Scientist: The target is a FAR1 domain-containing protein from Purpureocillium: MSITQTAYPSLEAAKAAANDMAKTQGFALATRTSKMDGAGVVKYLILRCSKAGQFRQDPNVLSTHETKRRCRKTSQKTGCKLTVITSYNGALNKWLVRMPSGSGHNHALLPPQAHTKYRIEAVTARLGDIVALYNDGIALVDIAARLRAAAAPDDDIATITSQDVRNARSRHRRDEEMAYTP

The starting design is a 63-residue minibinder: SYDADDMMKFFYAAKDFYAEGQYDIAYDFMEMIRDIYIENPGDEEVRNLYEEIVAAFNEFIAQ

Modelled complex:
Amino acid sequence: MSITQTAYPSLEAAKAAANDMAKTQGFALATRTSKMDGAGVVKYLILRCSKAGQFRQDPNVLSTHETKRRCRKTSQKTGCKLTVITSYNGALNKWLVRMPSGSGHNHALLPPQAHTKYRIEAVTARLGDIVALYNDGIALVDIAARLRAAAAPDDDIATITSQDVRNARSRHRRDEEMAYTP
Amino acid sequence: SYDADDMMKFFYAAKDFYAEGQYDIAYDFMEMIRDIYIENPGDEEVRNLYEEIVAAFNEFIAQ
């Protein structure tokens, strides 16, 4: 059911529902405005599609372009105007979510695997497989290729890169070294 | 920053909050609309829209 028709017990629950809707529909949200009362308690948040506003670096996980590598980054902000408002309603003692009239995207929706957040989650979920393959001597590019090949086309792992695999393995190695105490 | 398209979204939100009795939030949204107007001096689209929004909101709350 629509998140705009549900009353949530907390700000965190309302935010989680909005983020889950965004992920399912192929976009991501960021908090743009937070308003508090005189006691410092949040009254409402305004969330905006991550394609709105500020320029930011966005790794291109779908390709390794020579030009992009020399520039190191490709990032596109489209000025998207999709807006979500979460607010506390005292009469209900609940948090409500609304999407004001005219809230639509001005860009193609991106699958979850194009967003860094969801790619990191997907690679982390497969860390054991990655480590096992690395320990068997498989190159990182081949590990990434195997994970992509085994994935359904709409799977978050379907567009990972050898860099995503490298980063995940580096985190695991560091954690393992810290946990290994003589 | 916010622009003219955001003014309309905030206006619709302000009316909804007002109709629900959340007057402090409704007026906060009207204040954000005014801030957009102030932050865009010389932008005729923003100025015209602000004047229309204020008139429409005053008519709405007078009902």

How does it sit?

Colleague: The structures are modeled, so every binding effect is a prediction, not a measurement. Two binder helices lie across the target's strands. Binder Phe10, Phe17, Ile25, Phe29 and Met32 cover a patch around target Tyr44, Ile46 and Ile85. Nearby, acidic binder residues pair with target Lys43, Arg48, Lys81 and Arg98.

Scientist: Binder Glu20 pairs with target Arg98, binder Asp28 with target Lys43, and binder Phe29 rests on that patch. What is the expected effect of p.Glu20Asp, p.Asp28Glu and p.Phe29Trp together?

Colleague: They are expected to diminish binding greatly. No reliable pose emerges. Tryptophan may crowd the patch, or the altered acid lengths may spoil the salt bridges.

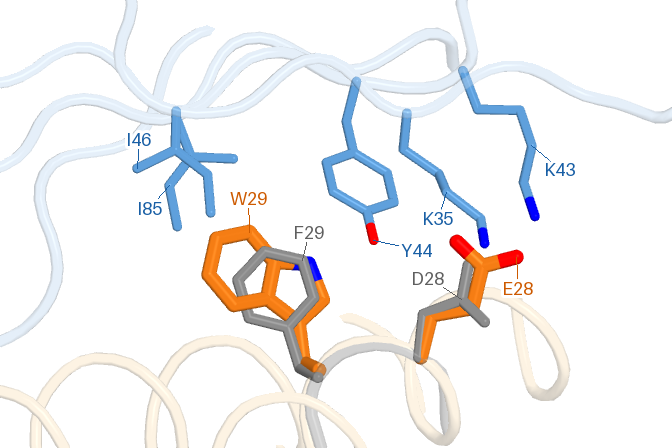
Mutations p.Phe29Trp and p.Asp28Glu overlaid on the earlier pose, with old side chains gray, new ones orange, and target residues, including Lys43, Tyr44 and Ile46, blue. Here and below, any dashes link polar atoms that lie close in one sampled model; the text counts only contacts that most of the models share.

Scientist: Binder Lys9 hydrogen-bonds to the backbone of target Lys81 and touches target Pro100 and Ser103. Is binding better or worse after p.Lys9Tyr?

Colleague: Better, by prediction, and this becomes the working design. The tyrosine lies against target Lys81, Gly102 and Ser103, bonding to the glycine's backbone. Binder Tyr2 gains contact with target Ile46, and binder Asp6 pairs with target Lys81. Removing a positive charge beside that lysine plausibly helps.

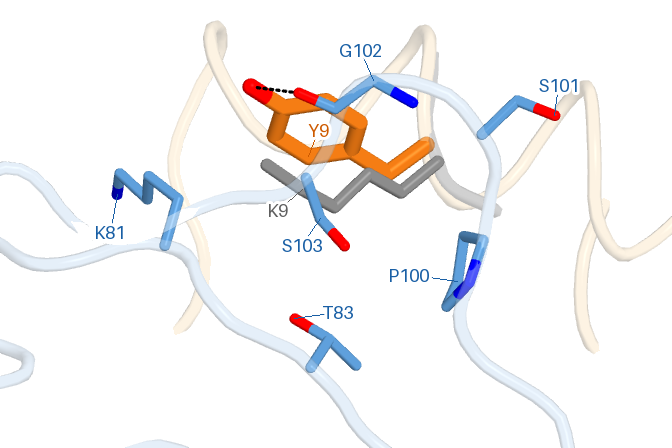
Mutation p.Lys9Tyr beside target Lys81, Gly102 and Ser103.

Scientist: Binder Asp5 touches target Lys81, binder Asp6 bridges target Arg48 and Lys81, and binder Glu31 has no lasting contact. Would p.Asp5Glu, p.Asp6Glu and p.Glu31Asp mature affinity?

Colleague: No, predicted affinity erodes sharply, and the binder's placement becomes uncertain. Every charge is preserved, which suggests side-chain length matters.

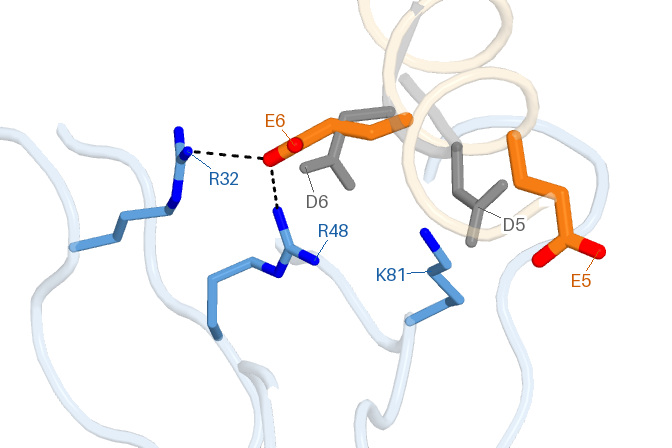
Mutations p.Asp6Glu and p.Asp5Glu near target Arg32, Arg48 and Lys81.

Scientist: Binder Gln22 bonds to the backbone of target Tyr88 and touches target Asn89. Does p.Gln22Tyr, with p.Asp6Glu at the bridging aspartate, enhance affinity?

Colleague: No, computed affinity is greatly diminished, with no dependable pose. The recurrence of p.Asp6Glu casts suspicion on it, though the bulky tyrosine could also contribute.

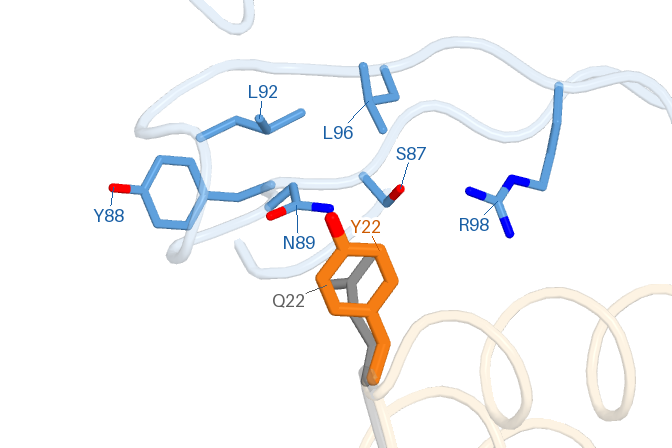
Mutation p.Gln22Tyr overlaid on the earlier pose, near target Tyr88 and Asn89.

Scientist: What should I expect from p.Asp5Glu, p.Tyr9Asp and p.Gln22Glu? The first two positions touch target Lys81, and the third bonds to target Tyr88.

Colleague: Expect much weaker binding. The candidate finds no convincing placement. Losing the tyrosine's packing or adding charge to an already acidic binder might be responsible.

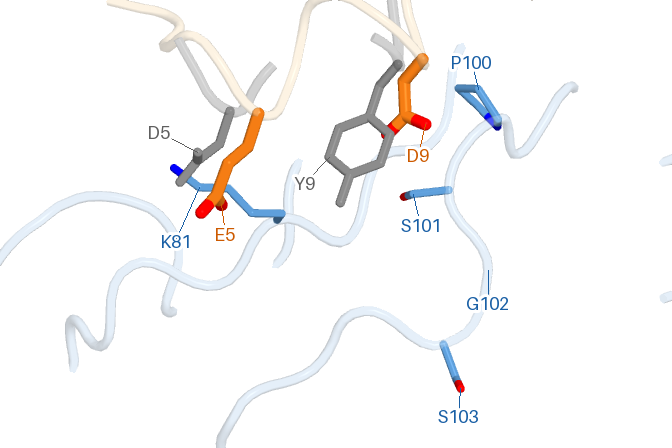
Mutations p.Tyr9Asp and p.Asp5Glu near target Lys81, Gly102 and Ser103.

Scientist: Binder Asp3 pairs with target Lys81, and binder Ile25 leans on target Tyr44. Better or worse with p.Asp3Glu and p.Ile25Ser, plus p.Gln22Tyr beside target Tyr88?

Colleague: Far worse, the predictions say, and the pose is unresolved. Serine would offer less hydrophobic cover than isoleucine, but its effect cannot be separated from the others.

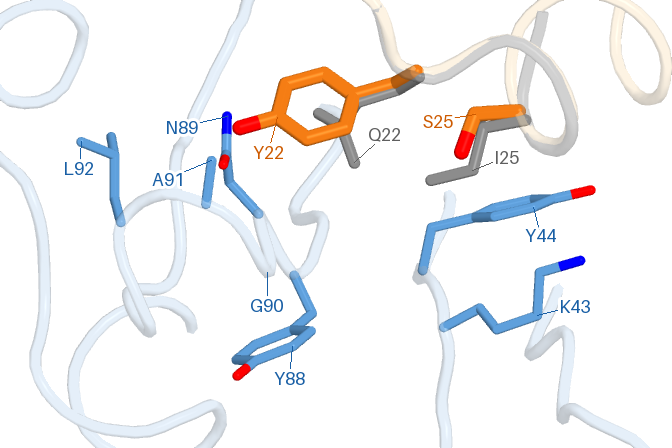
Mutations p.Gln22Tyr and p.Ile25Ser overlaid on the earlier pose, near target Tyr44, Tyr88 and Asn89.

Scientist: Binder Tyr9 bonds to target Gly102, while binder Ile61, in the third helix, has no regular target partner. Are p.Tyr9Gln and p.Ile61Arg affinity-maturing?

Colleague: Yes, modeled affinity improves, and both enter the working design. The glutamine hydrogen-bonds to target Thr83 and the backbone of target Lys81, although binder Tyr2 loses a contact with target Arg48. The new arginine makes no lasting contact. That makes the glutamine's bonds a plausible explanation, but neither mutation appears alone.

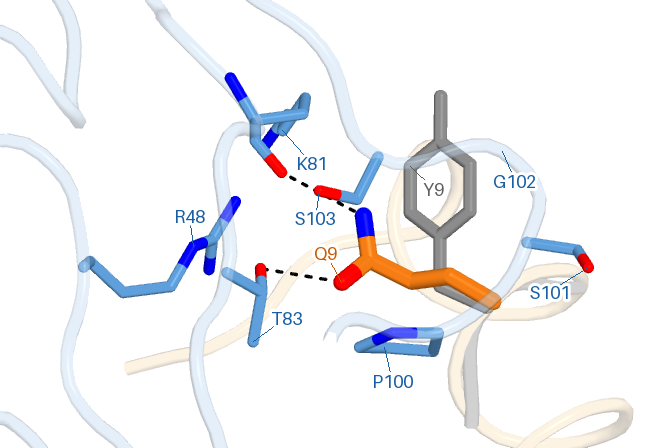
Mutation p.Tyr9Gln beside target Lys81 and Thr83.

Scientist: Binder Phe17, in the first helix, nestles against target Ile85, Ser87 and Arg98. Does p.Phe17Gln show enhanced affinity over the working design?

Colleague: No, predicted affinity falls steeply, and no trustworthy pose remains. This mutation stands alone, so the position matters. Glutamine probably cannot replace the ring's broad nonpolar surface.

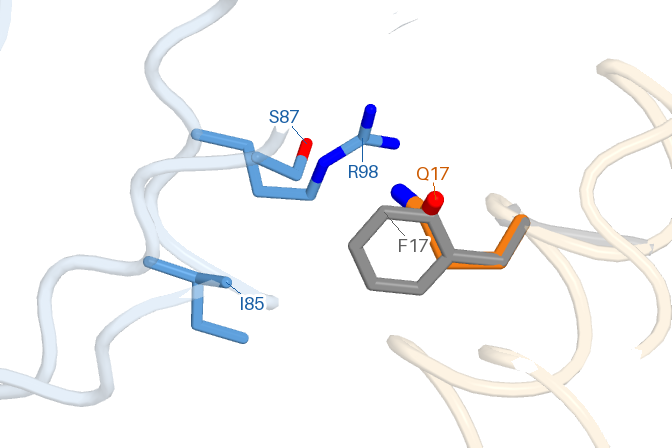
Mutation p.Phe17Gln overlaid on the earlier pose, near target Ile85, Ser87 and Arg98.

Scientist: Binder Ala55, in the third helix, makes no consistent target contact. What is the expected effect of p.Ala55Glu?

Colleague: Essentially none is expected, so alanine stays. The glutamate also finds no partner on the target, which probably explains the indifference.

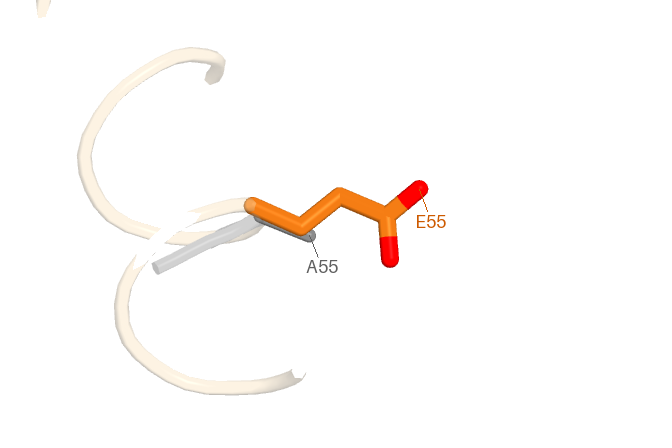
Mutation p.Ala55Glu, with no target residue close enough to draw.

Scientist: In the second helix, binder Asp24 pairs with target Lys43, and binder Ile25 meets target Tyr44. Better or worse after p.Asp24Glu and p.Ile25Trp?

Colleague: Much worse in the models, with no settled pose. Both side chains grow, and this part of the interface may lack room for them.

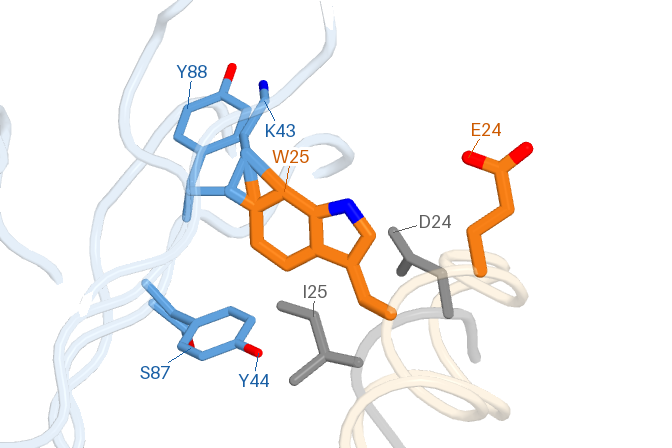
Mutations p.Ile25Trp and p.Asp24Glu near target Lys43 and Tyr44.

Scientist: Would p.Glu31Asp alone, at a position without a stable target contact, mature affinity?

Colleague: No, computed affinity stays about flat, and the mutation is not kept. The aspartate likewise has no partner. The earlier loss with this mutation therefore more likely comes from p.Asp5Glu, p.Asp6Glu or both.

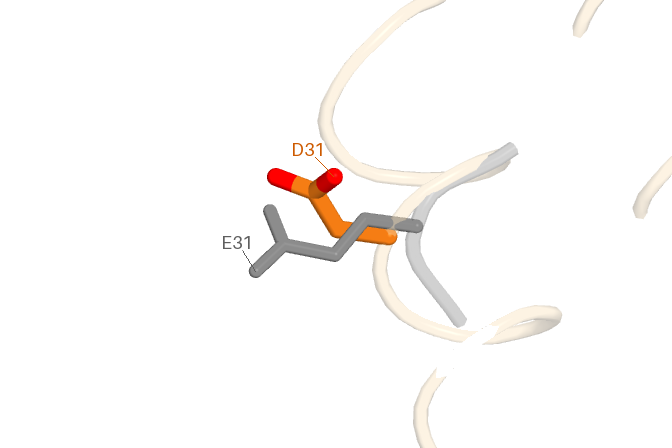
Mutation p.Glu31Asp, with no target residue within drawing range.

Scientist: Back to binder Gln22, the loop residue touching target Tyr88 and Asn89. Does p.Gln22Ser enhance affinity?

Colleague: No, predicted affinity is comparable, and glutamine stays. Serine gives up those contacts, while binder Tyr2 regains contact with target Arg48. The glutamine's hydrogen bond seems dispensable, so its loss alone is unlikely to explain the earlier setbacks involving this position.

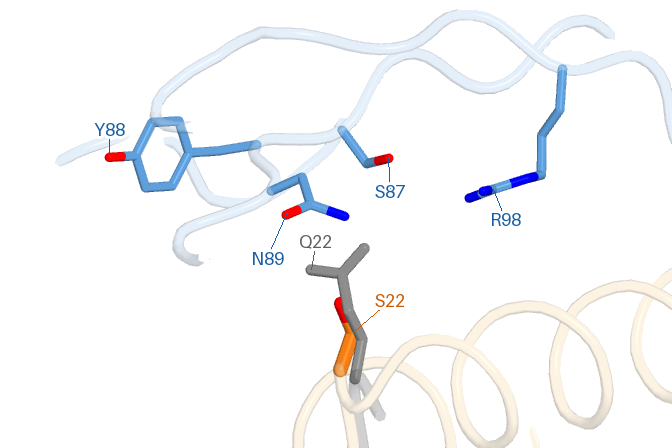
Mutation p.Gln22Ser near target Tyr88 and Asn89.

Scientist: Binder Tyr12 rests on target Ser101, and binder Asp16 grazes target Arg98. What do you expect from p.Tyr12Ile with p.Asp16Leu?

Colleague: I expect binding to drop substantially. The modeled complex has no clear arrangement. Isoleucine may not reach as the ring does, and leucine removes a negative charge near the target's arginine; either could matter.

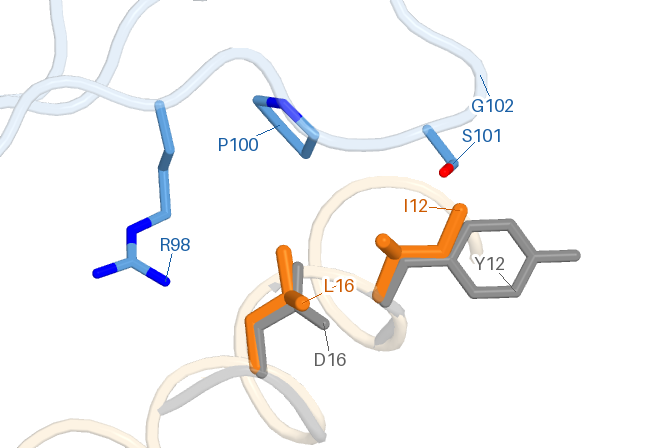
Mutations p.Asp16Leu and p.Tyr12Ile overlaid on the earlier pose, near target Arg98 and Ser101.

Scientist: Binder Asp5 touches target Lys81, while binder Arg34 and Pro41 have no persistent target contacts. Better or worse with p.Asp5Gly, p.Arg34Lys and p.Pro41Ala?

Colleague: Better, as computed, and all three join the working design. The glycine only brushes target Lys81, the other two still lack partners, and binder Ala13 now meets target Pro100. A subtle repositioning is possible, but these contacts do not clearly explain the gain.

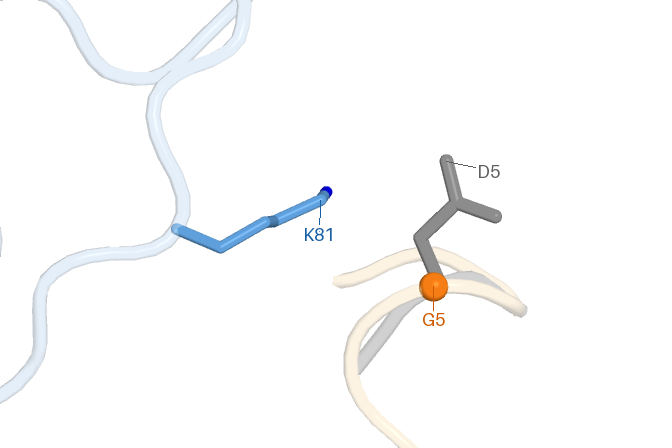
Mutation p.Asp5Gly beside target Lys81.

Scientist: Would p.Phe17Thr with p.Asp24Gln mature affinity? They replace the ring on target Ile85, Ser87 and Arg98, and an acid paired with target Lys43.

Colleague: No, modeled affinity erodes severely. The threonine merely skims target Arg98, and the glutamine scarcely reaches target Lys43. Binder Ser1 gains a backbone hydrogen bond to target Arg32, but binder Ala13 leaves target Pro100. The lost ring packing and salt bridge probably outweigh that new bond.

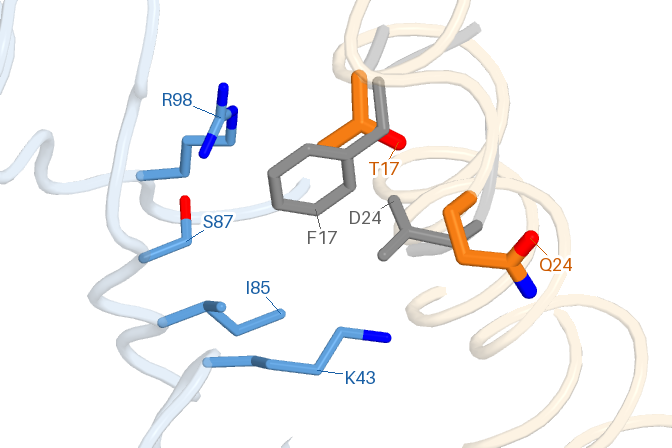
Mutations p.Phe17Thr and p.Asp24Gln near target Lys43, Ile85 and Arg98.

Scientist: Binder Ala13 touches target Pro100, binder Asp16 grazes target Arg98, and binder Phe29 covers target Tyr44, Ile46 and Ile85. Does a candidate with p.Ala13Leu, p.Asp16Glu and p.Phe29Arg show enhanced affinity?

Colleague: No, predicted affinity is heavily diminished, without a credible pose. Arginine would put a charge on the hydrophobic patch, and leucine may crowd the target's proline.

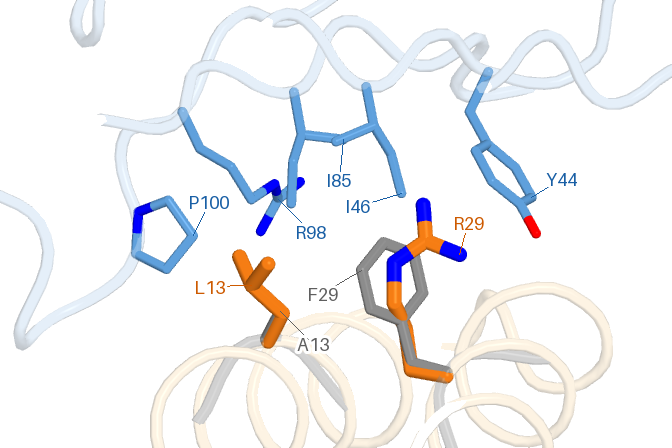
Mutations p.Phe29Arg and p.Ala13Leu overlaid on the earlier pose, near target Tyr44, Ile46, Ile85 and Pro100.

Scientist: Which design comes out best overall?

Colleague: The one carrying p.Asp5Gly, p.Lys9Gln, p.Arg34Lys, p.Pro41Ala and p.Ile61Arg relative to the start: SYDAGDMMQFFYAAKDFYAEGQYDIAYDFMEMIKDIYIENAGDEEVRNLYEEIVAAFNEFRAQ

It is predicted to bind far better than the starting design, with a confidently modeled interface.

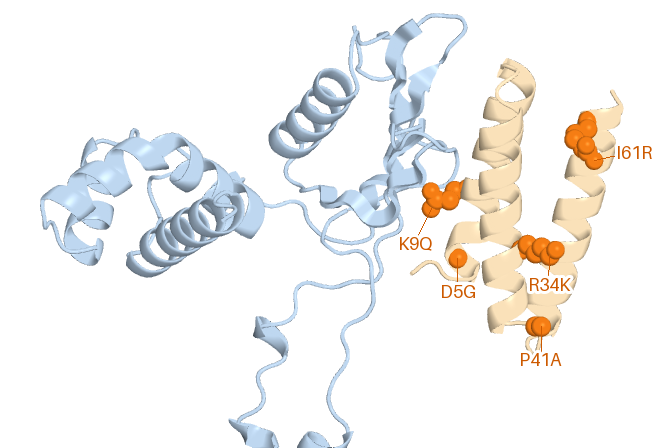
The final complex, with the target pale blue, the binder pale orange, and side chains that differ from the start as orange spheres.

Scientist: What does this target want from a binder?

Colleague: The predictions favor a hydrophobic center, with binder Phe17, Ile25, Phe29 and Met32 over target Tyr44, Ile46 and Ile85. The evidence is clearest for binder Phe17. Around it they favor acids at their original lengths: binder Asp3 and Asp6 for target Lys81, the latter also for target Arg48, binder Glu20 for target Arg98, and binder Asp24 and Asp28 for target Lys43.

At binder position 9 they favor an uncharged hydrogen-bonding residue, glutamine or tyrosine, while binder Tyr12 and the small Ala13 fit against the target loop at Pro100 and Ser101. Binder position 22 tolerates serine.

They disfavor trading binder Phe17 for a smaller polar residue. More tentatively, since those mutations come in groups, they argue against lengthening binder Asp6 or putting tryptophan, polar or charged side chains at binder positions 25 and 29.